Scientist: The target is an SCP2 domain-containing protein from Actinomycetota: MRPAEQIDHDPRETPHMVKWLTQEWLDEFKRLAQSQPERPGASARMQYVVTGGPDGEVRYYWDLENGKLLDTRLGDLPDSEVVLTQSYEDALKIQKGDLDPNAAFMQGRVKVTGNMAKLMSLLPITNSPEYKQLQTEVLAITEF

The starting minibinder is: QYFTPEALADSLIEAADEMNSEEIVDAARDFFNYFAKFISPEKYKKLKKLFDKKLEEFEKKKQ

Co-folded model of the target and the binder:
Amino acid sequence: MRPAEQIDHDPRETPHMVKWLTQEWLDEFKRLAQSQPERPGASARMQYVVTGGPDGEVRYYWDLENGKLLDTRLGDLPDSEVVLTQSYEDALKIQKGDLDPNAAFMQGRVKVTGNMAKLMSLLPITNSPEYKQLQTEVLAITEF
Amino acid sequence: QYFTPEALADSLIEAADEMNSEEIVDAARDFFNYFAKFISPEKYKKLKKLFDKKLEEFEKKKQ
């Protein structure tokens, strides 16, 4: 993870790019997400599992409280309320904006277990223009 | 074991009372309206009634 994570040369030529699905990438996602609005009730402890990628299975989590991302980290979240599992290729398409995540879910391209009301509580976030802007900002700093 | 649109609908019918925000209920209704073709008409009708009822309750509280 660490040896390949950083563009460590001439900063005048390129913005700092961060390798997708690393802890550094998650830290940047969290930093960029600090501007997201508070959304009462949009709270869930989410576990993500990405399978079949070049480095094998990647597990990470989001800890969301009222629309705010409190933490995101590689590994497992104790007491996760929802587990989302998807292939690396589908996750890549979603991250690049080539596949709508709601459509992917309804097409059976995402495995979901856990508390479905909690999963639905995040829809105001994922449908919001603020979240779409966040995804644009994240994409601009992501190296695949 | 694997979640499907039908299983989501079943789970939400059981847990609709856990959706305590008008914004969340409205977003869930729009989600299932858009994806109605992925669930049985019977389940879609049950969900619609649940969402409409909860949204009416929120409207009554806005006096």

Colleague: All structures and outcomes here are computed predictions, untested by experiment.

Scientist: The first variant makes I24Y and F35N in the binder's second helix. Ile24 touches target Gly41, Ser121 and Pro124, and Phe35 touches target Asn102, Ala103 and Met106. What happens?

Colleague: The modelled interaction gets weaker. Tyr24 trades target Gly41 for Met120, and Asn35 keeps only Met106. A small polar residue may cover that patch poorly, though either edit could be responsible.

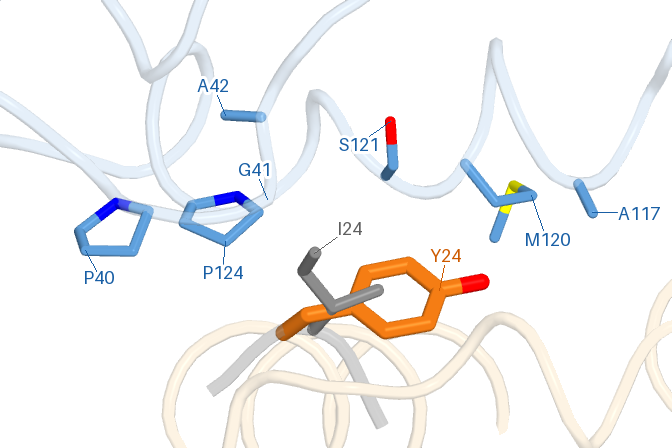
I24Y near target Gly41, Met120, Ser121 and Pro124, with the old side chain gray, the new one orange and target residues blue. Each close-up shows one of several predicted models, with close polar atoms joined by dashes; the discussion ignores those that don't recur across predictions.

Scientist: What about S11K and M19L? Ser11, in the first helix, meets target Met116, and Met19, in the following loop, meets target Ala117.

Colleague: Predicted binding is greatly improved, and this becomes the parent. Lys11 keeps Met116, Leu19 adds target Met120, and binder Phe3 gains a backbone hydrogen bond with target Val112. Branched leucine may fit this nonpolar surface better, but its share isn't isolated.

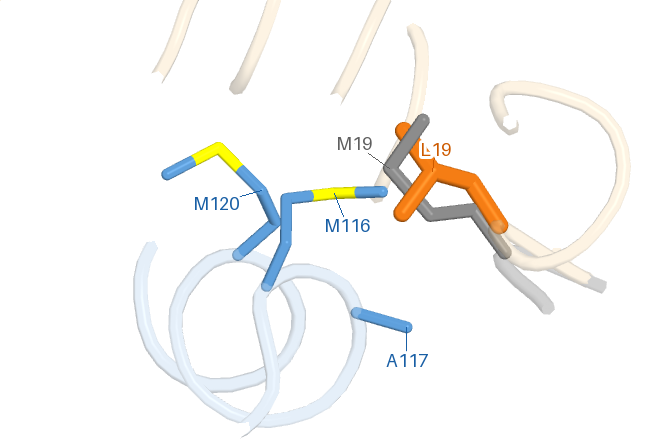
M19L beside target Met116, Ala117 and Met120.

Scientist: And K11A with F35I, where Lys11 rests against target Met116 and Phe35 covers the patch around target Met106?

Colleague: The pair is predicted to be deleterious. Ala11 keeps Met116 and Ile35 touches only Met106, while binder Leu19 and Ile24 lose target Met120. The shorter side chains probably fill the interface less well.

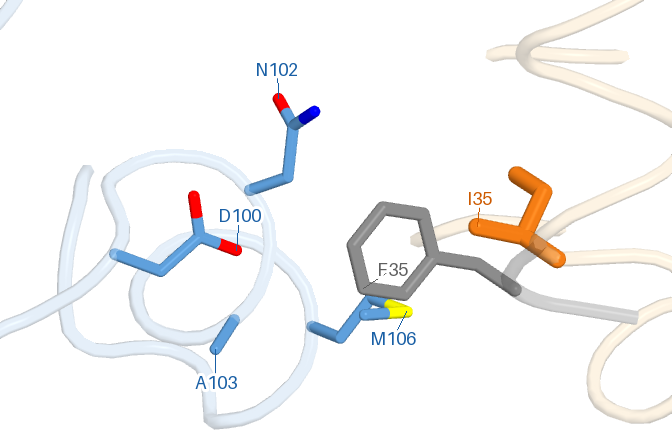
F35I near target Asn102, Ala103 and Met106.

Scientist: How do Y2E and L12F fare? Tyr2, in the N-terminal loop, touches target Lys111, and Leu12, in the first helix, touches target Met116.

Colleague: They are predicted to destabilize the complex severely. The binder can't be placed reliably, so there are no contacts to explain why.

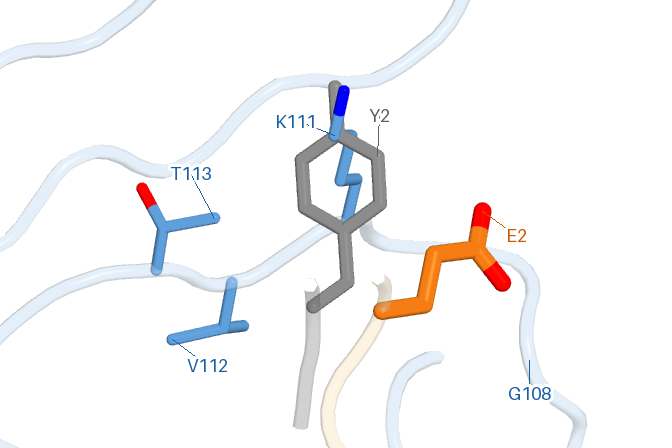
Y2E near target Gly108, Lys111 and Val112.

Scientist: Next come L19H and A28M. Leu19 lies against target Ala117 and Met120, while Ala28, in the second helix, grazes target Met120 and Leu123.

Colleague: Predicted binding is sharply reduced, and the binder's placement is uncertain. Histidine may be too polar here, or methionine too large, but that is conjecture.

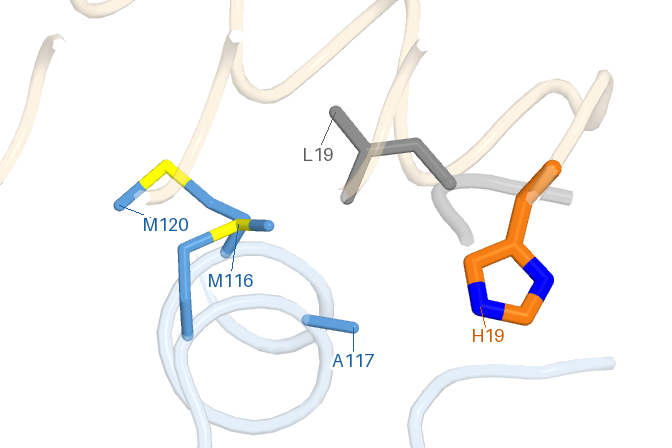
L19H, laid onto the parent's pose, near target Met116, Ala117 and Met120.

Scientist: What of F3D with Y34M? Loop residue Phe3 contacts target Phe105, Val112, Thr113, Gly114 and Met116. Tyr34, in the second helix, has no lasting contact.

Colleague: The modelled interaction gets stronger, making this the parent. The pose shifts: Asp3 hydrogen-bonds to the backbone of target Val110 and Val112 and leans on Lys111, while Met34 reaches target Asn102 and Met106. The target strand seems to suit a small polar partner, though Met34 may contribute too.

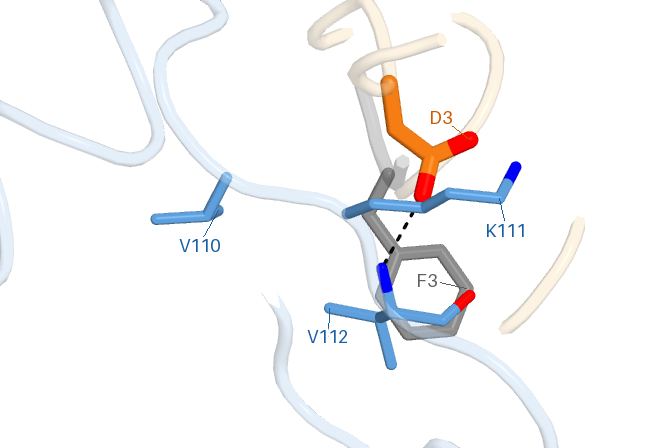
F3D, with the old binder laid onto the new pose, beside target Val110, Lys111 and Val112.

Scientist: Then Q1E and L12S? Terminal Gln1 just brushes target Lys111, and Leu12 now touches target Met116 and Met120.

Colleague: Predicted binding is essentially unchanged, so the parent stays. Glu1 still brushes Lys111, and Ser12 keeps Met120. Binder Ala15 picks up Met116, perhaps compensating for the lost leucine.

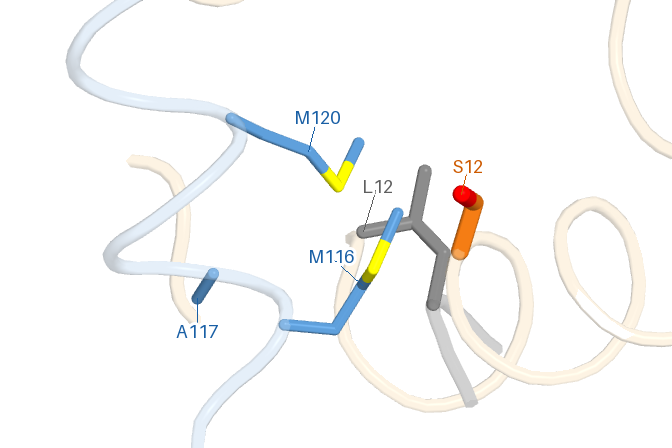
L12S near target Met116, Ala117 and Met120.

Scientist: What do D3F and M34K do? Asp3 bonds to target Val110 and Val112, and Met34 touches target Asn102 and Met106.

Colleague: The modelled interaction gets much weaker. Phe3 touches target Val112, Thr113 and Met116 without those bonds, and binder Lys11 loses its own hydrogen bond to the Val112 backbone. Lys34 only skims target Asp100. Losses at both sites probably matter.

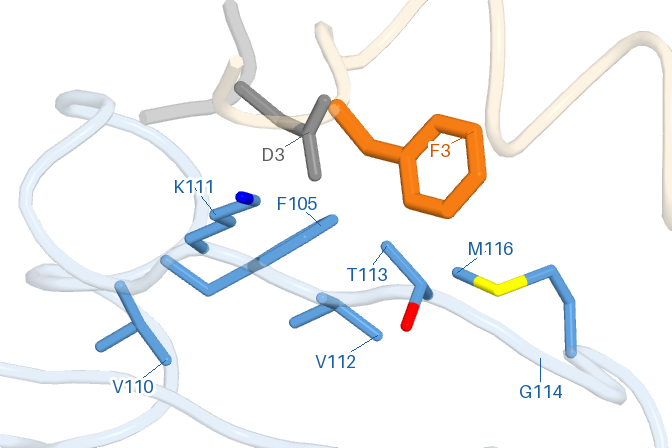
D3F near target Val110, Val112, Thr113 and Met116.

Scientist: Consider L12K and F35M. Leu12 meets target Met116 and Met120, and Phe35 now meets target Phe105 and Met106.

Colleague: This variant is predicted to be strongly deleterious. Lys12 keeps both methionines, but Met35 hardly reaches Met106. Lost aromatic packing, a charge beside nonpolar residues, or both could explain it.

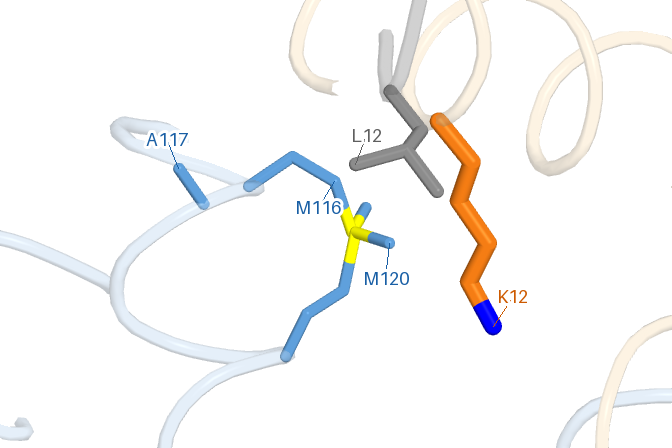
L12K beside target Met116, Ala117 and Met120.

Scientist: How about Y2G and S21T? Tyr2 now lies against target Arg109 and Val110, and Ser21, in the loop before the second helix, grazes target Pro40.

Colleague: They are predicted to stabilize the complex, and both carry forward. Gly2 lightly touches target Gly108 through Lys111, and Thr21 brushes target Pro40 and Gly41. Such faint contacts don't explain the gain, though glycine's flexibility might help neighboring Asp3 settle.

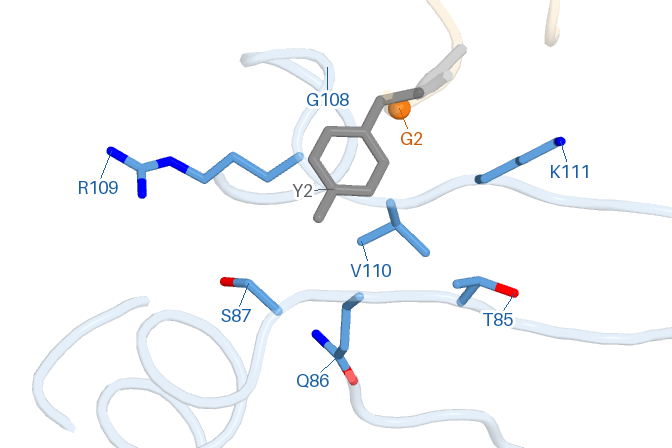
Y2G near target Gly108, Arg109, Val110 and Lys111.

Scientist: In the first helix, what about P5F and L8M? Pro5 touches target Met106, and Leu8 touches target Phe105, Val112 and Met116.

Colleague: Predicted binding is reduced. Phe5 adds Phe105, but Met8 retains only Met116, and binder Asp3 exchanges its contacts for a backbone-to-backbone bond with Val112. The altered packing may pull the loop out of place.

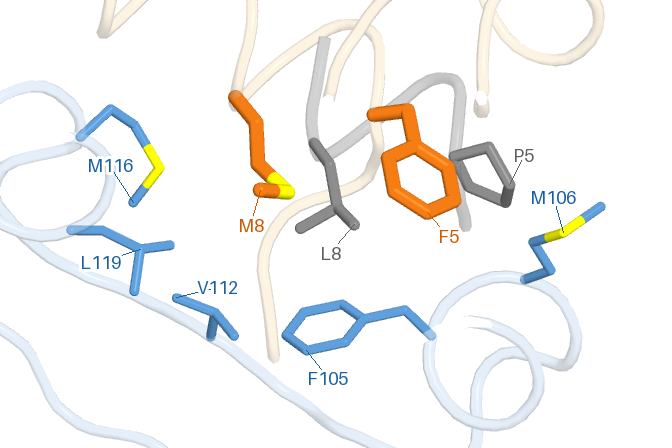
L8M and P5F near target Phe105, Met106, Val112 and Met116.

Scientist: And D3Y with F38A? Asp3 bonds to target Val110 and Val112, while Phe38, in the second helix, rests on target Met106.

Colleague: A large destabilization of the complex is predicted. Tyr3 touches target Val112 and Met116 without hydrogen bonds, binder Lys11 loses its bond to Val112, and Ala38 makes no lasting contact. Both polar anchoring and nonpolar cover appear to suffer.

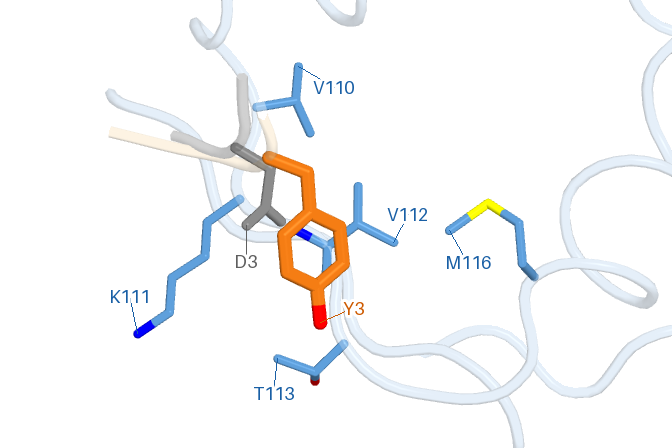
D3Y near target Val110, Val112 and Met116.

Scientist: Suppose D3Y comes with P5F, replacing that same aspartate and the proline against target Met106?

Colleague: The modelled interaction gets weaker. Tyr3 bonds to the backbone of target Val112 and Gly114, and Phe5 touches target Phe105 and Met106. These contacts may partly offset the lost bonds of binder Asp3 and Lys11.

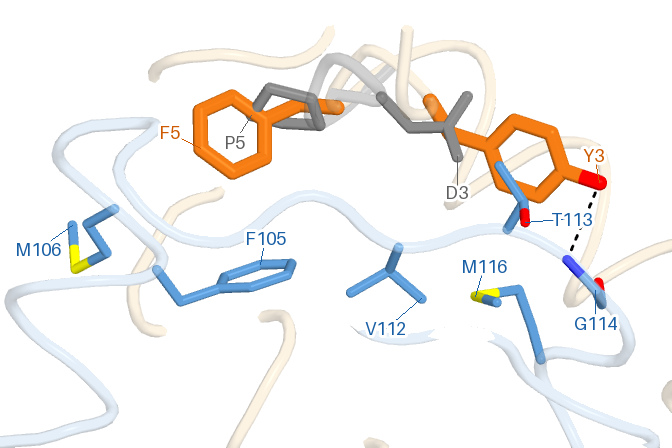
D3Y and P5F, with the old binder laid onto the new pose, near target Phe105, Met106, Val112 and Gly114.

Scientist: What if D3Y is paired with D30G, at a second-helix position with no stable target contact?

Colleague: Predicted binding is greatly reduced. Tyr3 touches target Val112 and Thr113, but the bonds made by binder Asp3 and Lys11 are gone. Glycine could also loosen the helix.

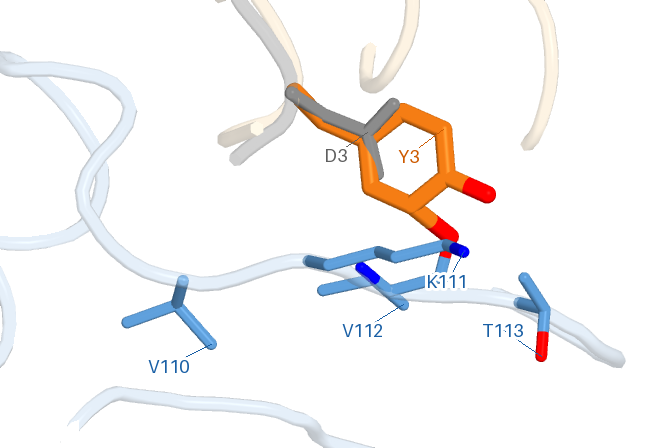
D3Y beside target Val110, Lys111, Val112 and Thr113.

Scientist: And D3Y with L55I? Leu55, in the third helix, makes no consistent contact with the target.

Colleague: That is predicted to be highly deleterious too. Tyr3 again meets target Val112 and Thr113, and the same bonds vanish. D3Y never appears alone, but its recurrence makes losing aspartate the likely common cause.

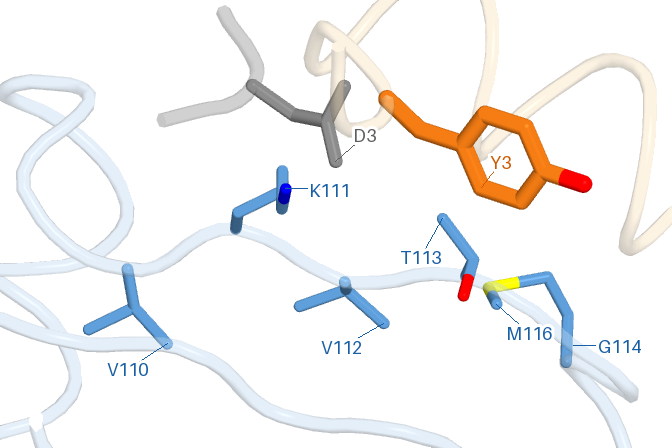
D3Y near target Val110, Val112, Thr113 and Gly114.

Scientist: What follows from L19F and F35A? Leu19 contacts target Ala117 and Met120, and Phe35 contacts target Phe105 and Met106.

Colleague: The modelled interaction gets far weaker. Phe19 keeps only Met120, and Ala35 only Met106. Alanine probably leaves a gap, and the ring may fit leucine's site poorly.

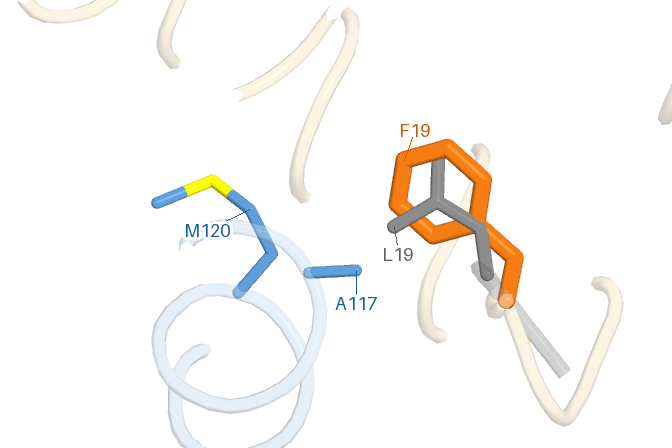
L19F beside target Ala117 and Met120.

Scientist: How do G2S and K11I fare? Gly2 skims target Gly108 through Lys111, while Lys11 bonds to the backbone of target Val112 and touches Met116.

Colleague: They are predicted to destabilize the complex markedly. Ser2 has no persistent contact, Ile11 keeps Met116 without the bond, and binder Asp3 loses its bond to target Val110. Isoleucine's side chain cannot donate a hydrogen bond, and serine may restrict the loop.

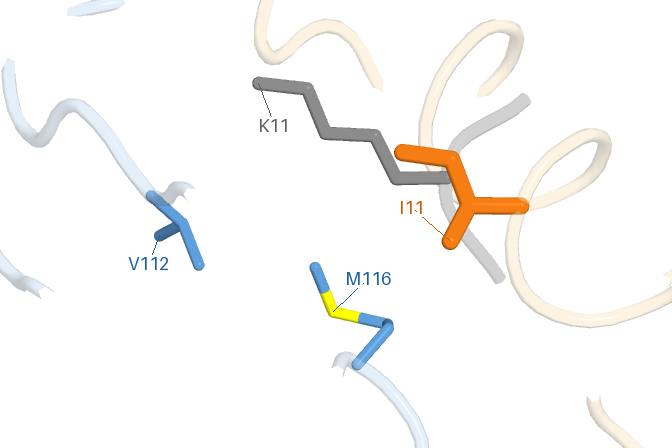
K11I beside target Val112 and Met116.

Scientist: Which design is best overall?

Colleague: The one carrying Y2G, F3D, S11K, M19L, S21T and Y34M. Its predicted binding is greatly improved over the start, and its interface is confidently modelled: QGDTPEALADKLIEAADELNTEEIVDAARDFFNMFAKFISPEKYKKLKKLFDKKLEEFEKKKQ

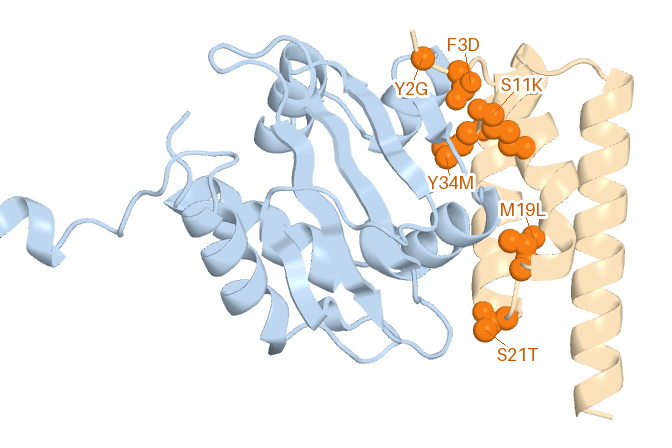
The final complex, with the target pale blue, the binder pale orange and side chains that differ from the start as orange spheres.

Scientist: So what does this target want from a binder?

Colleague: The predictions favor hydrogen bonds to the backbone of target Val110 and Val112, supplied by binder Asp3 and Lys11, with a flexible Gly2 alongside. They also favor broad nonpolar cover. Binder Leu8, Leu19 and Ile24 bring aliphatic side chains to the surface around target Met116 and Met120, while binder Pro5, Phe31, Met34, Phe35 and Phe38 cover target Asn102, Phe105 and Met106. Binder Glu18 bonds to target Asn115, and binder Glu23 forms a salt bridge with target Arg39, though no edit tests either.

Since the edits come in pairs, advice on single positions is inference. In this pose, the predictions favor avoiding aromatics at binder position 3, nonpolar replacements for Lys11, rings at 19 and 24, and smaller residues at 35. Position 12 appears to tolerate serine, but lysine there or at 34 accompanies much weaker predicted binding.